# Designing a minibinder against bacterial arsenate reductase

The target, a bacterial arsenate reductase: MTDRLYGIKNCDTVKKARKWLEAKGQQVTFVDFREQELSQDTLKAWVERIGWEAVLNKRSTSFRALDDADKQDIDSAKAISLMLANPTLIKRPVLTRGQDVMTGFKEADYQAWFGL

The starting design, an 82-residue minibinder: QYNLSEREVREVLRRIRRELPGVEIREDVDDRVMDALYRWFKRNILPEIRRRLGLRRGEKPRQDEKEIIEEEFEAFVRRVLQ

Computed backbone of the complex, before any changes:
Amino acid sequence: MTDRLYGIKNCDTVKKARKWLEAKGQQVTFVDFREQELSQDTLKAWVERIGWEAVLNKRSTSFRALDDADKQDIDSAKAISLMLANPTLIKRPVLTRGQDVMTGFKEADYQAWFGL
Amino acid sequence: QYNLSEREVREVLRRIRRELPGVEIREDVDDRVMDALYRWFKRNILPEIRRRLGLRRGEKPRQDEKEIIEEEFEAFVRRVLQ
């Protein structure tokens, strides 16, 4: 069973997560959003598992640049559409193992994930 | 990377205090602070970043250019709120 870490190599939070993983001897397959297009099915699975609010990055400049109408009444389908059109809207990193998924980097969450 | 002087940082904070009197200026307290920071960034920094990227007026950035703009905004927020 392979853990995957999705993100952008240059992102500070992704770098922190990768540094922590290396220090703890945890192996993951890194998937860069710029090098591998994220499929709709993968994104739908994440949203179904943890909810769109855990996946959509409302703090990003890409979200703040959206028209007001696009920011209103967001549901799973709308969030998926926005993120497929602009992966900058996806919280980083995304850590997966099979169907299990979480977003962002917190040491306590990663410790629990890896049974440390 | 776009670099703000200490004087520019003080001007940004002065502007936000006028727009949001009584609101704590921290990134995790109130989304209005982040909105105000974004408005300053969009008005005063983003045009220069777009020029450096070679974007024409109104041209939508490519995905890699959007990532650069995001990194610049994050650096701006860190600089102002440190």

The site centers on target residues K58 to A65, where a loop runs into a helix at S60 and T61. The target's I8, C11, D12, T88 and R92 lie alongside. K58, R59, R64 and R92 give this surface plenty of positive charge, and the binder meets it mainly with its helices 2 and 3.

All structures and changes in binding described here come from computer prediction, with nothing measured at the bench. Each variant is built on, and compared with, the best design so far, called the reference. Swaps are always in the binder.

## The face of helix 3 and its neighbors

The first variant combines M34→A in helix 2 with E71→K in helix 3, and it ranks far lower than the starting design. Binder M34 only grazes the target's R59 and R64, and binder E71 only grazes its N10. The variant has no reliable placement on the target. Such light contacts do not explain so large a drop, and neither swap can be singled out.

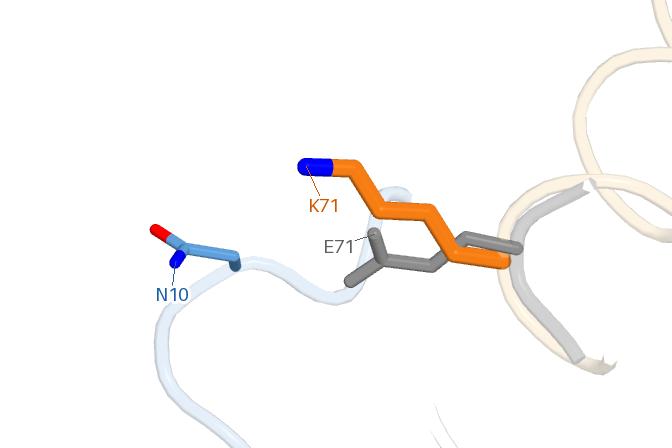
E71→K near target N10, with the old side chain in gray, the new one in orange and target residues in blue, as in the other close-ups. Here and below, any dashes link polar atoms that lie close in one sampled model; the discussion ignores those that don't recur across predictions.

With F73→T in helix 3, the design is expected to be a much weaker binder. The phenylalanine ring rests against target T61, whereas the threonine variant cannot be docked with confidence. A short, polar side chain probably cannot cover the same surface.

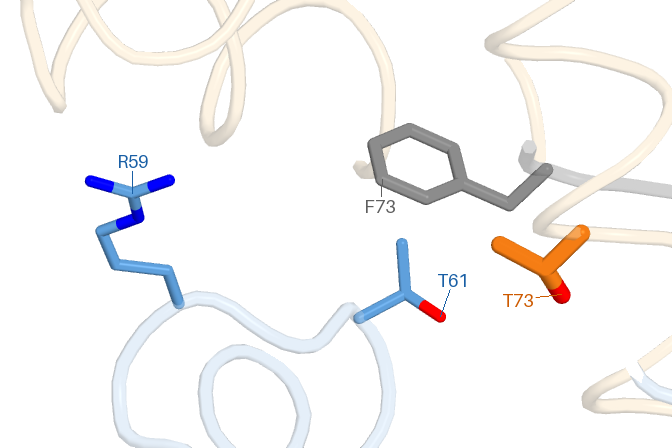
F73→T with target R59 and T61.

Pairing D31→N in helix 2 with E70→L in helix 3 is computed to be strongly unfavorable. In the reference, binder D31 forms a salt bridge with target R64. Binder E70 lies against the target's S60, T61 and T88, hydrogen bonding to T61, including its backbone. Both swaps remove a negative charge, and no dependable complex emerges. Either could be responsible.

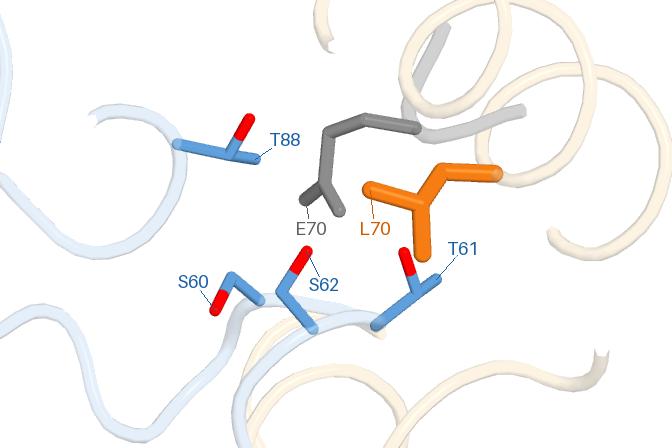
E70→L, overlaid on the reference pose, with target S60, T61, S62 and T88.

E27→P, in the loop before helix 2, leaves the ranking about where it was. The glutamate pairs with target R59, while proline makes no lasting contact. The bridge from binder D31 to target R64 also disappears, so these charge pairs seem dispensable in this setting. The starting design remains the reference.

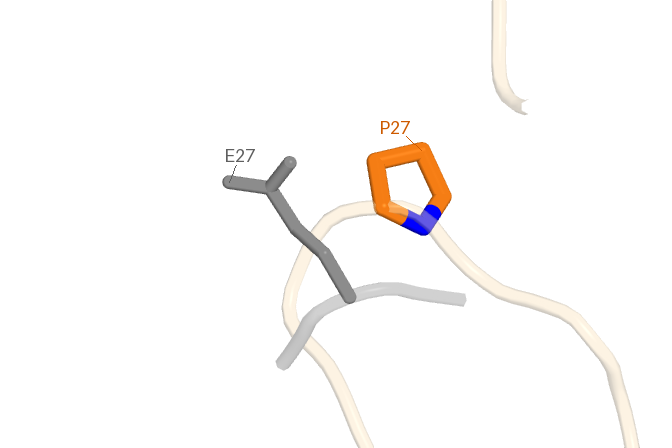
E27→P, with the old binder overlaid on the new pose and no target residue near enough to draw.

On its own, E70→K ranks far lower. Lysine replaces the carboxylate that hydrogen bonds to target T61, and the binding pose becomes uncertain. T61 begins a helix, where backbone NH groups are typically left without partners. An acid can accept hydrogen bonds from them, but lysine cannot, which plausibly explains the loss.

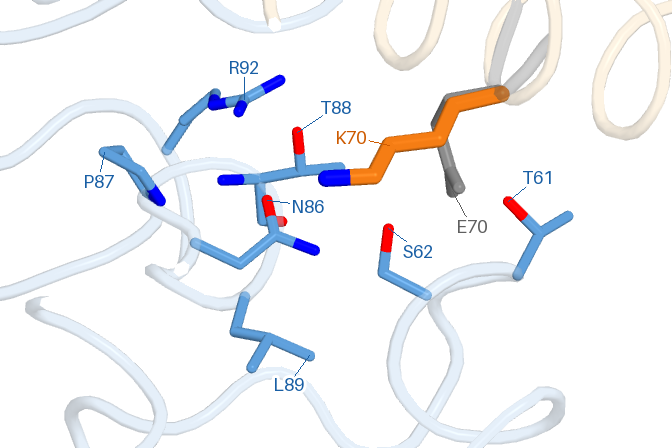
E70→K, overlaid on the reference pose, with target residues including T61, S62, T88 and R92.

The variant carrying Q63→T and E70→Y, both in helix 3, is also expected to be a far weaker binder. Binder Q63 hydrogen bonds to target T88, next to where binder E70 meets target T61. With a shorter side chain at 63 and a bulky, neutral ring at 70, the prediction finds no convincing arrangement. The separate effect of each swap is unknown.

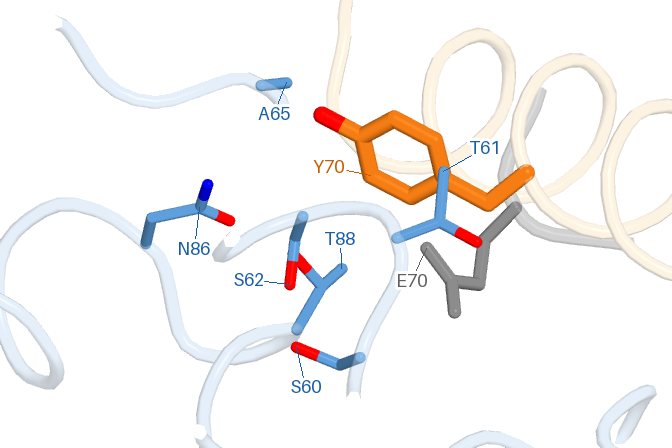
E70→Y with target residues including S60, T61, S62 and T88.

Back in the loop, E27→D makes little computed difference and is not adopted. Aspartate keeps the charge but is shorter, and it holds no steady contact with target R59. As with proline, giving up that salt bridge appears to cost little.

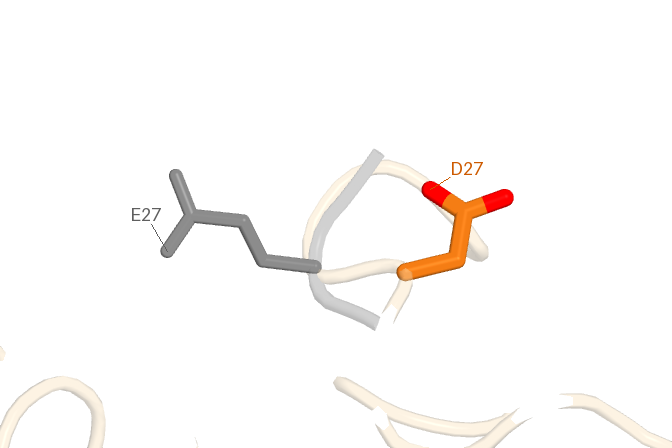
E27→D, with the old binder overlaid on the new pose and no target residue within drawing range.

E70→R is computed to be highly unfavorable. The glutamate's hydrogen bonds to target T61 give way to a complex that cannot be modelled reliably. Arginine is rich in hydrogen bond donors, but this spot seems to need an acceptor, and the positive charge may be unwelcome near target R92.

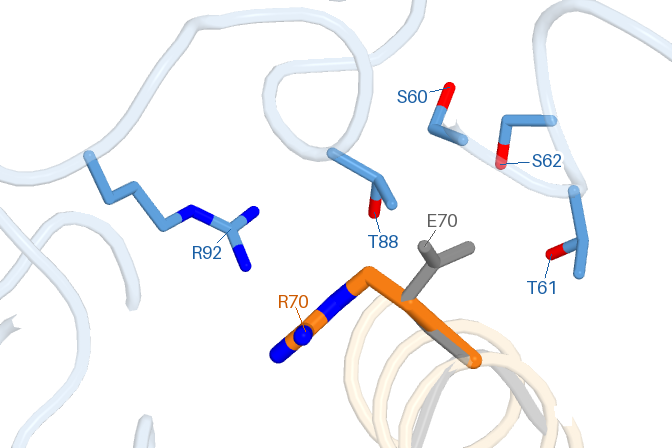
E70→R, overlaid on the reference pose, with target S60, T61, S62, T88 and R92.

The E70→I variant ranks far below the reference. Isoleucine might in principle pack against the target's S60, T61 and T88 as glutamate does, but it cannot hydrogen bond, and no trustworthy pose results. Because this swap adds no positive charge, it suggests that losing the acid is itself costly.

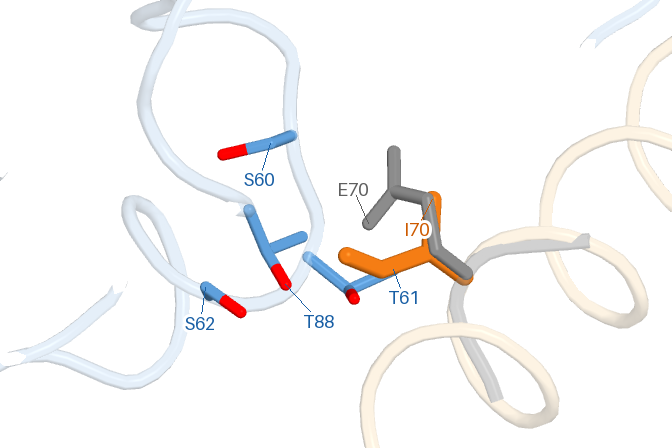
E70→I, overlaid on the reference pose, with target S60, T61, S62 and T88.

Together, E27→N and E71→K give a design expected to be a weaker binder. The reference has binder E27 paired with target R59 and binder E71 brushing target N10, while the variant's placement is uncertain. Other swaps at 27 are tolerated, and E71→K has now appeared in two lower-ranked variants. That casts suspicion on the lysine, although it is never tested alone.

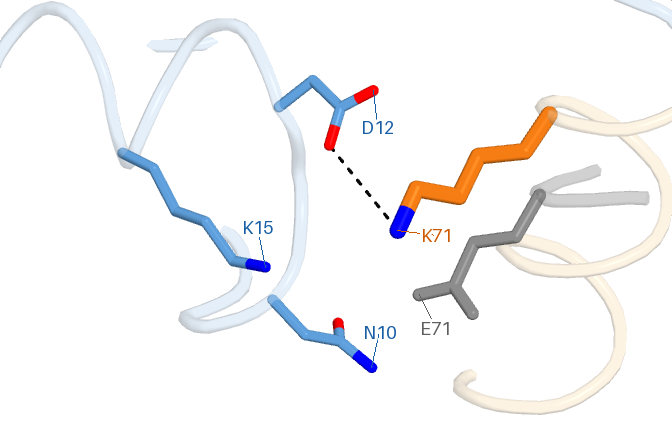
E71→K with target N10, D12 and K15.

Combining D31→E with E70→D ranks higher, and both swaps enter the reference. Each keeps its charge and changes its length. At binder position 31, the longer glutamate reaches target K58 as well as R64. At 70, the shorter aspartate no longer rests on target T61 or T88, but it keeps the hydrogen bonding to T61 and adds a hydrogen bond to target S60.

The surroundings adjust too. Binder D35 gains a salt bridge with target K71, binder Y38 packs against target A65, and binder E67 settles against target R92, while binder R78 loses its bridge to target D12. The helices may simply seat better, but the credit belongs to the pair of swaps.

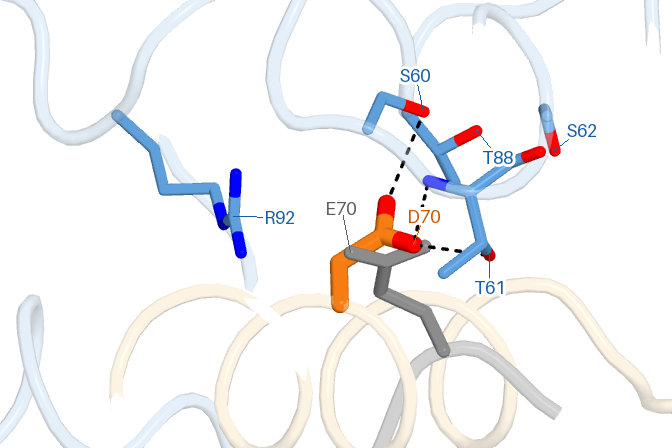
E70→D with target S60, T61, S62, T88 and R92.

F73→M ranks about level with the new reference, so phenylalanine stays. The ring now lies against the target's R59, T61 and R64, of which methionine keeps only T61. Elsewhere, binder F41 comes to rest on target T61 and binder D70 hydrogen bonds to the backbone of target S62, while binder E74 loses a salt bridge with target R92. Taken with the threonine result, this suggests that position 73 needs hydrophobic bulk, though not necessarily a ring.

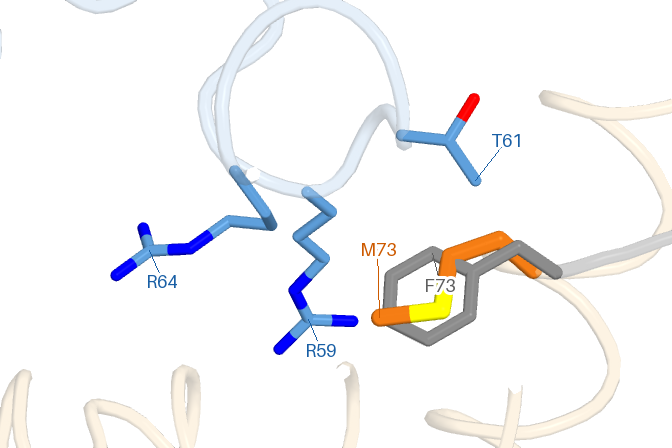
F73→M with target R59, T61 and R64.

## Helix 2 and the contacts beside it

Making E31→A and D70→Q together is computed to be very unfavorable. Binder E31 bridges to the target's K58 and R64, and binder D70 hydrogen bonds to its S60 and T61. With both acids gone, the binder has no well-defined position. Glutamine can still hydrogen bond, so the charge at 70 may matter, but the alanine swap prevents a clean conclusion.

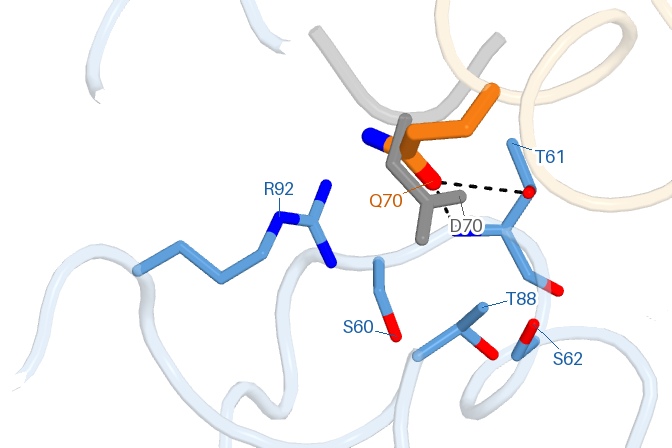
D70→Q with target S60, T61, S62, T88 and R92.

The single swap E31→Y is expected to give a weaker binder. The salt bridges to the target's K58 and R64 are replaced by a glancing contact with R64, and binder Y38 no longer packs on target A65. A neutral ring seems a poor substitute for an acid between these positive side chains.

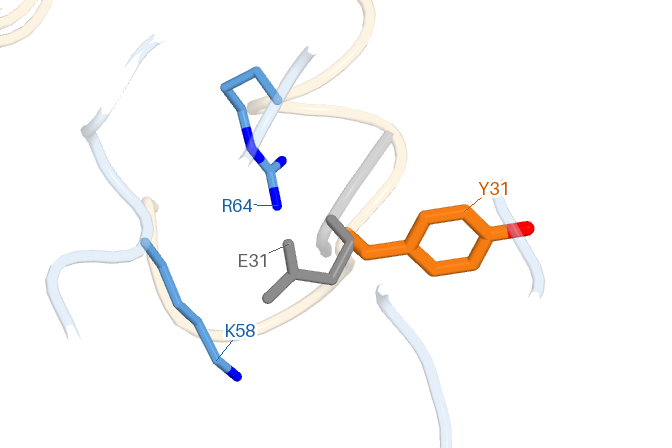
E31→Y with target K58 and R64.

K66→I, in helix 3, is computed to be favorable and is carried forward. Both side chains pack against target T88, and binder E74 actually loses a hydrogen bond to target N57 and its salt bridge to target R92. The contacts therefore do not explain the gain. Isoleucine may offer a better nonpolar fit, or shedding a positive charge may help against this basic surface.

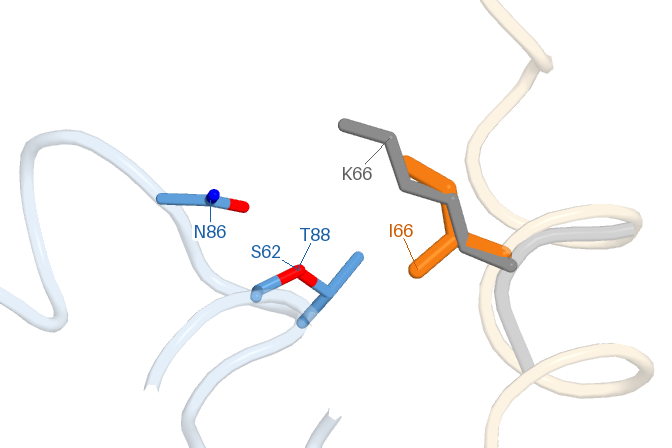
K66→I with target S62, N86 and T88.

With D35→N in helix 2, the design ranks lower. The aspartate forms salt bridges with the target's R64 and K71, although it also sits near the like-charged target D68. Asparagine reaches the same partners through hydrogen bonds only. The attraction that is lost apparently outweighs any repulsion relieved.

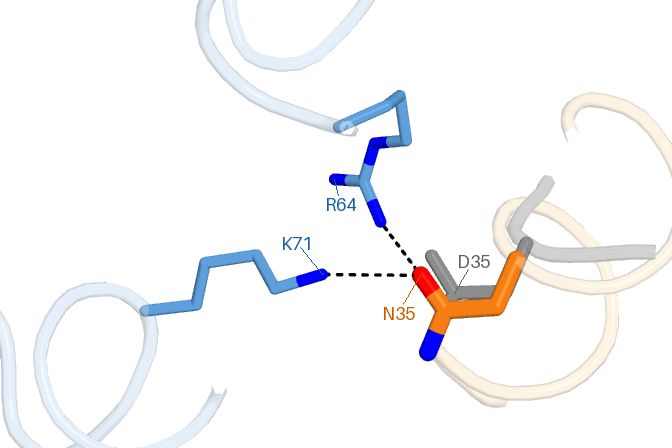
D35→N with target R64 and K71.

## Along helix 3, from target I8 to R59

Shortening the acid in E67→D is computed to be unfavorable. The glutamate packs against the target's I8, C11 and R92 and forms a salt bridge with R92, whereas aspartate keeps only the I8 contact. The charge is unchanged, so reach is the likely issue. The same shortening belongs to a higher-ranked variant at position 70, a reminder that the two acids are not interchangeable.

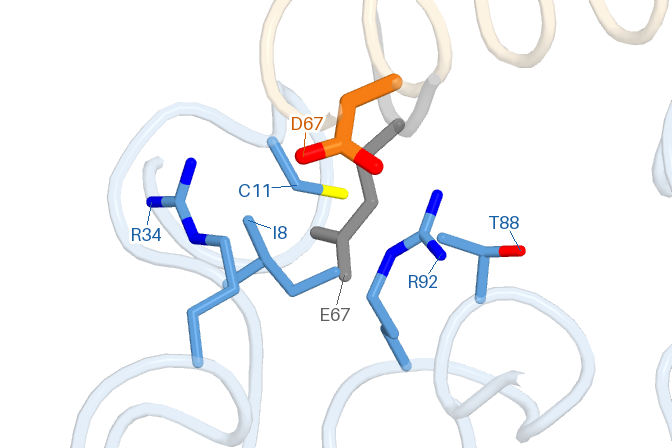
E67→D with target I8, C11, R34, T88 and R92.

V77→M is expected to make a stronger binder, and it joins the reference. Valine scarcely reaches target R59, but the longer methionine packs against it, while binder E74 gives up its own packing there. Arginine has a nonpolar stem beneath its charged tip, and a flexible hydrophobic side chain is probably well suited to covering it.

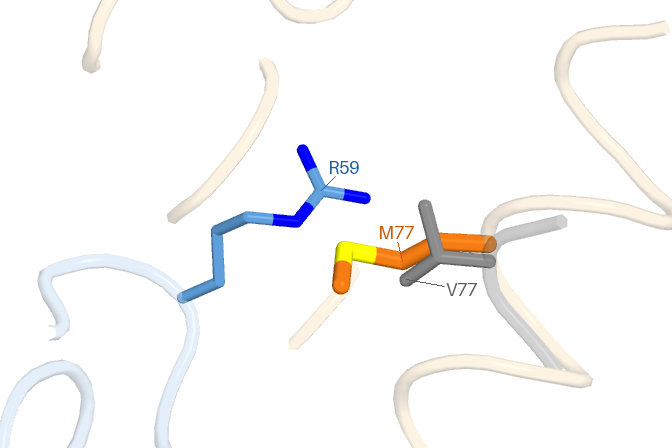
V77→M with target R59.

## The interface as a whole

The best design carries D31→E, K66→I, E70→D and V77→M. It ranks far higher than the starting design, and its interface is predicted with confidence.

Its sequence: QYNLSEREVREVLRRIRRELPGVEIREDVDERVMDALYRWFKRNILPEIRRRLGLRRGEKPRQDEIEIIDEEFEAFMRRVLQ

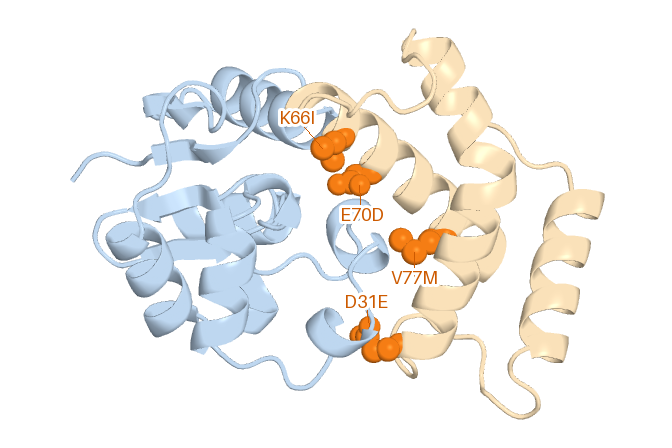
The final complex, with the target in pale blue, the binder in pale orange and the side chains that differ from the start as orange spheres.

Above all, the predictions favor an acid at binder position 70, hydrogen bonding to the target where S60 and T61 begin a helix. The best design uses aspartate there, introduced together with E31. Further acids answer the target's positive charges: E31 for target K58 and R64, D35 for target R64 and K71, and the full length of E67 for target R92.

Around these polar contacts, the predictions favor hydrophobic packing: isoleucine at binder position 66 against target T88, phenylalanine or methionine at 73 against target T61, and methionine at 77 along target R59. Loop position 27 is comparatively forgiving.

They argue against basic or hydrophobic residues at binder position 70, a small polar residue at 73, neutral replacements for the acids at 31 and 35, and a shortened acid at 67. Lysine at 71 also deserves caution, though that evidence comes only from paired swaps.